# Fitting an antibody to a mixed hydrophobic and charged surface

A site that mixes exposed hydrophobic side chains with lysines and arginines poses a chemical problem: covering nonpolar surface is favorable, but stripping water from charges is costly. Here the site spanned several strands and a loop of an outer membrane protein assembly factor BamE domain-containing protein from Verrucomicrobiota.

Target sequence: MMKAGRLQCVWLALGALLFSCTGERLTPANVDQVTEGMSKKQVESILGPPTSVETKDFMLLKRTTYVYRQSNGTVTVLFKDDKVAAKSSTLPPK

Starting antibody Fv: VH: QVQLQESGPGLVKPSETLSLTCTVSGGSIDDDRLGWTWIRQSPGKGLEWIGHILANGKTYYNPSLKSRLTISIDTSKTQFSLKLSSVTAADTAIYYCVRIDPRENKDIWGQGTMVTVSS VL: DIQMTQSPSSLSASVGDRVTITCQASQDIGFEFNWYQQKPGKAPKLLIYDAVSLQTGVPSRFSGSGSGTDFTFTISSLQPEDIATYFCQHNAESLSAFGGGTKVEIK

All structures and binding effects were computed, and would need experiments to confirm them. Binder residues carry H: (heavy chain) or L: (light chain), and target residues have no prefix. Numbering is sequential along each chain. Each step modified the incumbent, the best design so far, and was compared with it.

## 1. H:D32→E and L:N91→S

H:D32 grazed M59 and L60, while L:N91 lightly touched F58 and R63. The variant scored level with the incumbent and was set aside. L:S91 settled against F58, H:E32 stayed peripheral, and H:R103 lost its hydrogen bond to the L60 backbone. Small gains and losses may have cancelled.

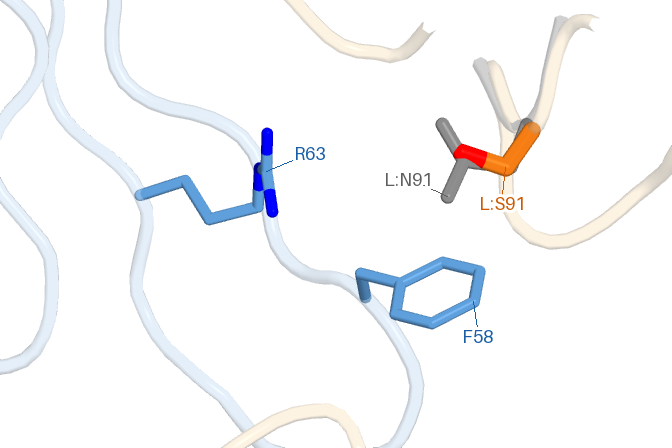
L:N91→S near F58 and R63, with the old side chain gray, the new one orange and target residues blue. Only one of the repeated predictions is pictured each time, with dashes for its possible hydrogen bonds; some don't hold up in repeat predictions, and the text doesn't count them.

## 2. H:D32→K and H:P102→I

A charge reversal at peripheral H:D32 accompanied replacement of H:P102, which lay against F58 and L61 and hydrogen-bonded through its backbone to K80. Predicted binding was about unchanged, so the incumbent stayed. Isoleucine added M59 contact, but that hydrogen bond and the one from H:R103 to L60 disappeared, perhaps offsetting the extra packing.

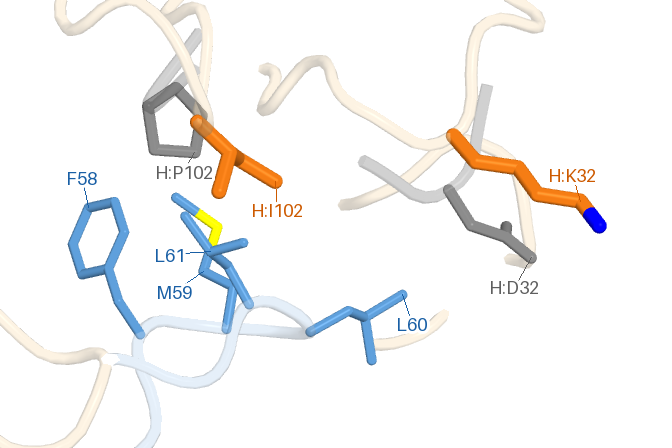
H:P102→I and H:D32→K beside F58, M59, L60 and L61.

## 3. H:R103→Y and L:D50→P

H:R103 touched L61, hydrogen-bonded to the L60 backbone and formed a salt bridge with D81. L:D50 touched L78 and paired with K80. This design scored below the incumbent. Both replacements kept their leucine contacts, and the H:Y103 backbone bonded to K80, but both salt bridges vanished, a plausible cause of the decline.

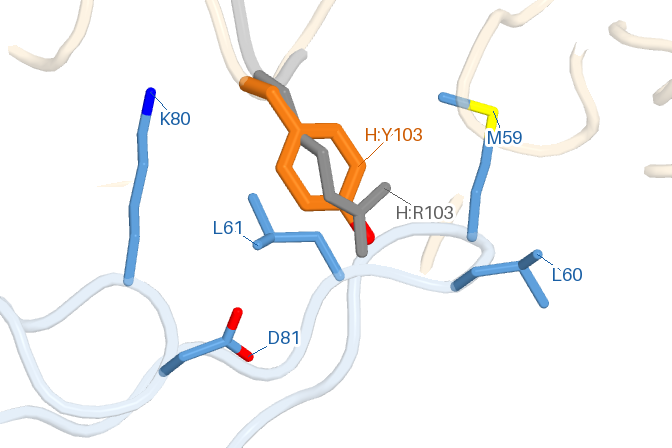
H:R103→Y with L60, L61, K80 and D81.

## 4. H:P102→F and L:E32→Q

H:P102 contacted F58, L61 and K80, while L:E32 formed salt bridges with K56 and R63. The model rated the variant about equal to the incumbent, which remained. H:F102 covered F58 and M59, and L:Q32 only brushed F58 and R63. Either the lost salt bridges were worth little or the new packing compensated.

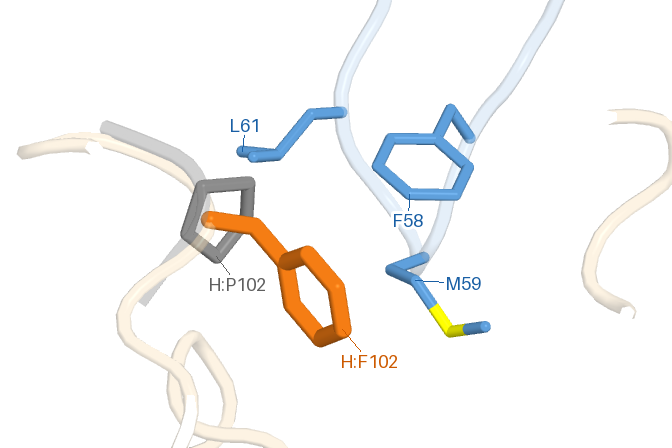
H:P102→F with F58, M59 and L61.

## 5. H:H52→F and H:N105→D

H:H52 rested on M59, and H:N105 hydrogen-bonded to K80. The pair scored above the incumbent and was carried forward. H:F52 kept the M59 contact, H:D105 formed a salt bridge with K80, and H:L54 and H:I100 gained packing on L60 and M59, respectively. A nonpolar ring suits methionine and a carboxylate suits lysine, so either substitution could have helped.

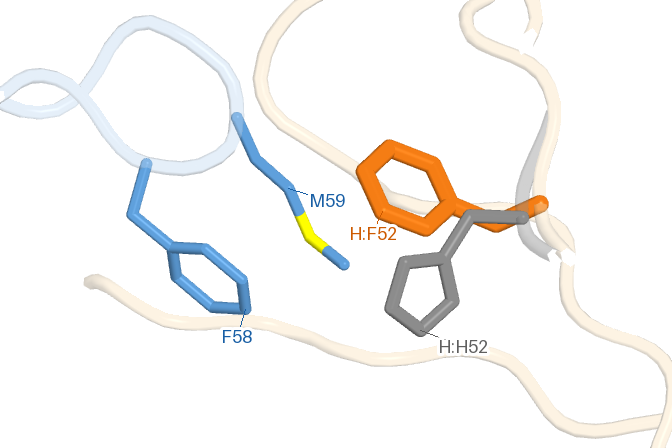
H:H52→F beside F58 and M59.

## 6. H:D32→Q and L:A92→D

H:D32 now leaned on L60, whereas L:A92 had no steady partner. By the model, the variant was more likely to bind, and it became the incumbent. L:D92 took over the K56 salt bridge from L:E32, the L:F31 backbone bonded to R63, and H:Q32 only skimmed L60. A better-placed acid seemed the likeliest explanation, although neither substitution was tested alone.

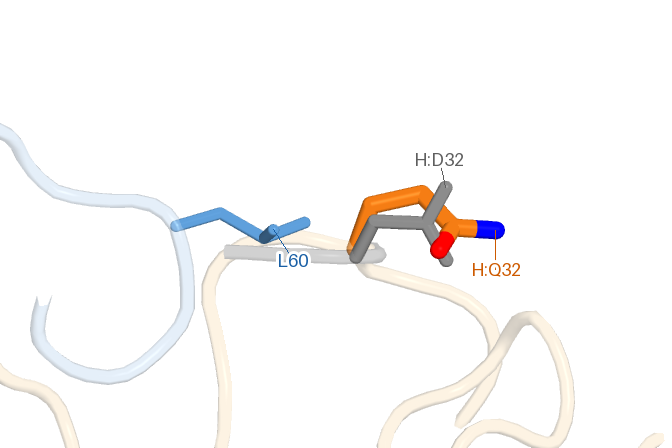
H:D32→Q next to L60.

## 7. H:F52→V, L:G30→P and L:F31→L

H:F52 touched M59, and L:G30 grazed K56. L:F31 spread across T65, T76, V77, L78, A86, K87 and S88, with its backbone bonded to R63. Together the substitutions scored below the incumbent. H:V52 still met M59 and L:P30 brushed T65, but L:L31 lost T65, V77 and the R63 bond. Smaller aliphatic groups probably covered these surfaces less well than rings, and proline may have constrained the loop.

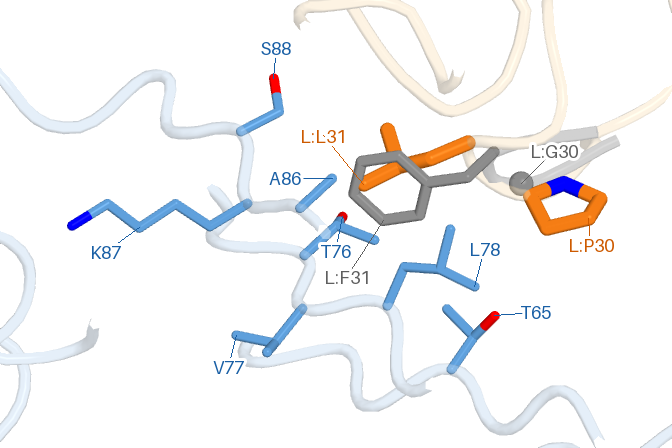
L:F31→L and L:G30→P with T65, T76, V77, L78 and A86.

## 8. H:G35→V and H:R103→V

H:G35 just reached M59, and H:R103 by now contacted only L61. The variant scored far below the incumbent. H:V35 pressed against M59, H:V103 scarcely reached L61, and packing by H:I100 on F58 and H:P102 on M59 was lost. Filling the space beside glycine may have displaced the target loop, though shortening H:R103 could also have mattered.

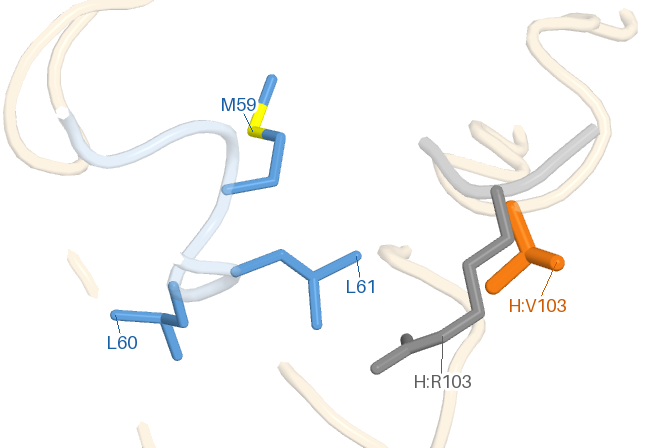
H:R103→V near M59, L60 and L61.

## 9. H:T37→I, L:V52→I and L:N91→H

H:T37 grazed M59, L:V52 touched A86, and L:N91 now sat against F58. The model judged this combination much less likely to bind. H:I37 had no stable contact, while L:I52 and L:H91 kept their partners. Nearby, L:F31 lost its T65 packing and R63 bond. Added bulk may have shifted the light chain, but the contacts did not explain so large a drop.

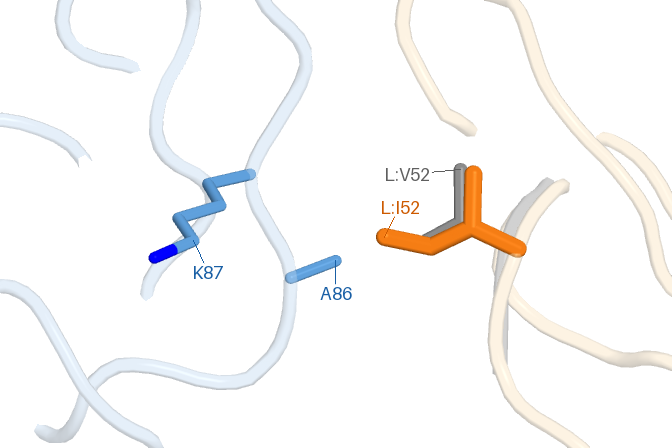
L:V52→I beside A86 and K87.

## 10. H:G35→A and H:L54→F

H:G35 lay at the edge of M59, and H:L54 rested on L60. The result scored far below the incumbent. Both new side chains met M59, while H:I100 lost F58 and light-chain contacts with K56 and R63 thinned. The resemblance to step 8 suggested that even a methyl group at H:35 crowded the interface.

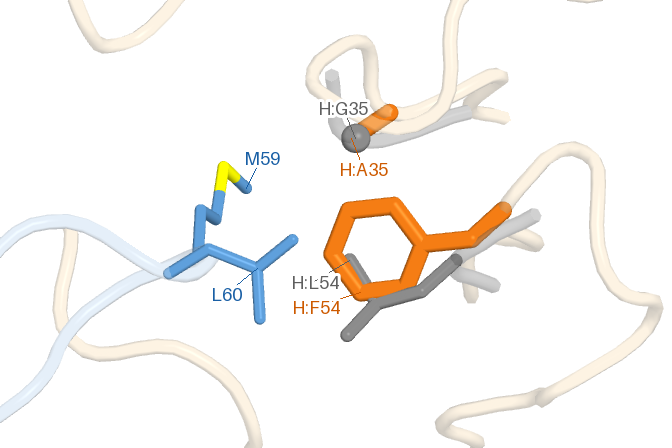
H:L54→F and H:G35→A with M59 and L60.

## 11. H:L54→F, H:N56→S and L:G30→L

H:L54 touched L60, H:N56 had no lasting contact, and L:G30 only brushed K56. This design scored above the incumbent, and all three substitutions were kept. H:F54 covered both M59 and L60, L:L30 lay against E54, K56 and T65, and H:S56 remained unengaged. Broader packing probably helped. The presence of H:F54 here also pointed to H:A35 as the likelier liability in step 10.

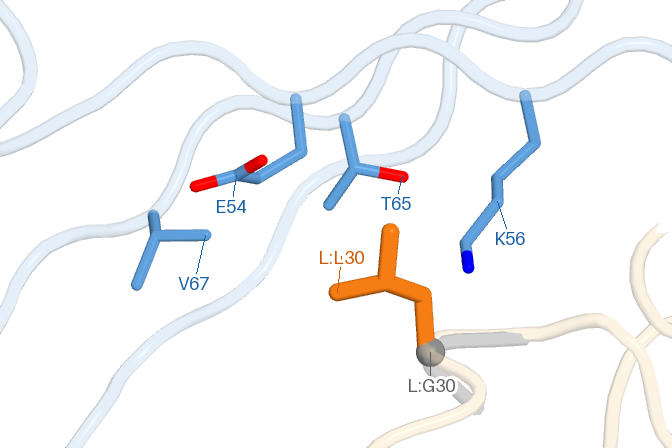
L:G30→L with E54, K56, T65 and V67.

## 12. H:D105→R and L:F31→Q

H:D105 paired with K80, while L:F31 covered T65, T76, L78 and A86 through S88. Binding became far less likely, by the model. H:R105 made no steady contact, consistent with repulsion from K80. L:Q31 left the ring's patch to touch K56 and hydrogen-bond to R63. Losing a charge pair and a broad nonpolar contact together probably explained the fall.

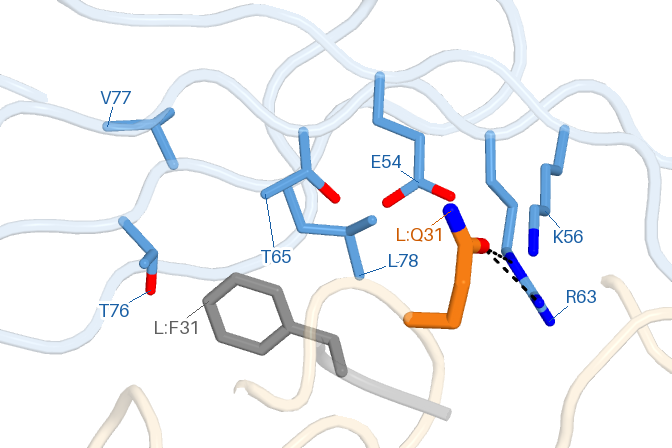
L:F31→Q with K56, R63, T65, T76 and L78.

## 13. L:N91→Y and L:S94→F

L:N91 contacted F58, and L:S94 hydrogen-bonded to the M59 backbone. The aromatic pair scored below the incumbent. L:Y91 still touched F58, but L:F94 found no stable partner, and packing on K56, L60 and L61 diminished elsewhere. The lost hydrogen bond may have been costly, as may bulk at L:91, where serine had been tolerated.

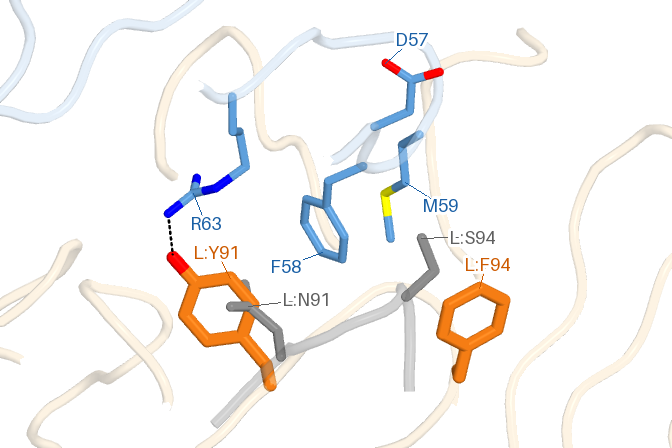
L:N91→Y and L:S94→F near D57, F58, M59 and R63.

## 14. L:F31→Y and L:D50→E

L:F31 occupied its patch on the strands, and L:D50 touched L78 while bridging R63 and K80. The variant was less likely to bind, according to the model. L:Y31 kept the packing and added hydrogen bonds to T76 and S88, whereas L:E50 retained K80 but lost R63. The longer acid may have fitted poorly, or the new bonds may not have repaid the cost of desolvating a hydroxyl.

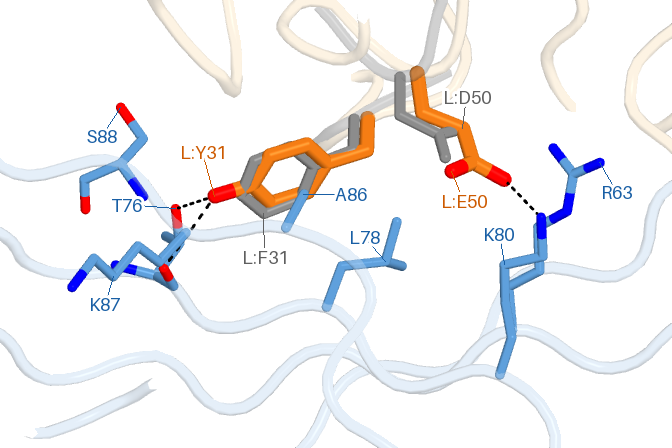
L:F31→Y and L:D50→E with R63, T76, L78, K80 and S88.

## 15. H:F52→I and H:P102→I

H:F52 lay on M59, and H:P102 touched F58, M59 and L61. The pair scored far below the incumbent. H:I52 still met M59, but H:I102 and H:I100 no longer did. Because H:I102 had been tolerated in step 2, suspicion fell on losing the H:52 ring, as in step 7, although the surrounding design had since changed.

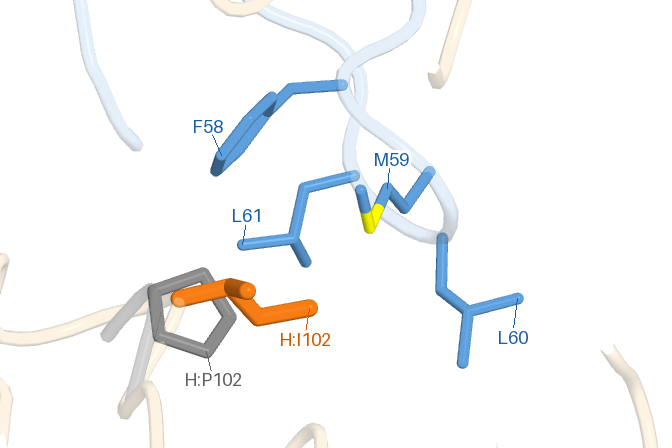
H:P102→I with F58, M59, L60 and L61.

## What the target wanted from a binder

The best design emerged from step 11 and scored far above the start. It carried H:D32→Q, H:H52→F, H:L54→F, H:N56→S, H:N105→D, L:G30→L and L:A92→D.

Final sequence: VH: QVQLQESGPGLVKPSETLSLTCTVSGGSIDDQRLGWTWIRQSPGKGLEWIGFIFASGKTYYNPSLKSRLTISIDTSKTQFSLKLSSVTAADTAIYYCVRIDPREDKDIWGQGTMVTVSS VL: DIQMTQSPSSLSASVGDRVTITCQASQDILFEFNWYQQKPGKAPKLLIYDAVSLQTGVPSRFSGSGSGTDFTFTISSLQPEDIATYFCQHNDESLSAFGGGTKVEIK

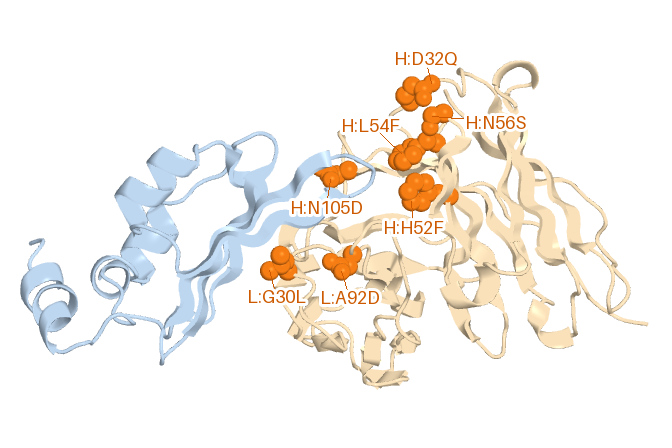
The final complex, with the target pale blue, the binder pale orange and side chains that differ from the start as orange spheres.

Substitutions always came in groups, so preferences at single positions remained inferences. The predictions favored nonpolar cover for two regions. H:F52, H:F54, H:I100 and H:P102 gathered around the stretch from F58 to L61, while L:F31 lay across the strands around T76, L78 and A86, with L:L30 extending the cover toward K56 and T65. They also favored aspartates facing the basic residues: H:D105 at K80, L:D50 between R63 and K80, and L:D92 at K56.

The predictions disfavored designs that added a side chain at H:G35, replaced phenylalanine at H:52 or L:31, put a ring at L:91, or gave up H:R103, H:D105, L:D50 or L:S94. Extra bulk or hydrogen bonds alone were no guarantee of improvement. The favored designs added contacts while preserving both nonpolar patches and an acidic partner for each of those basic residues.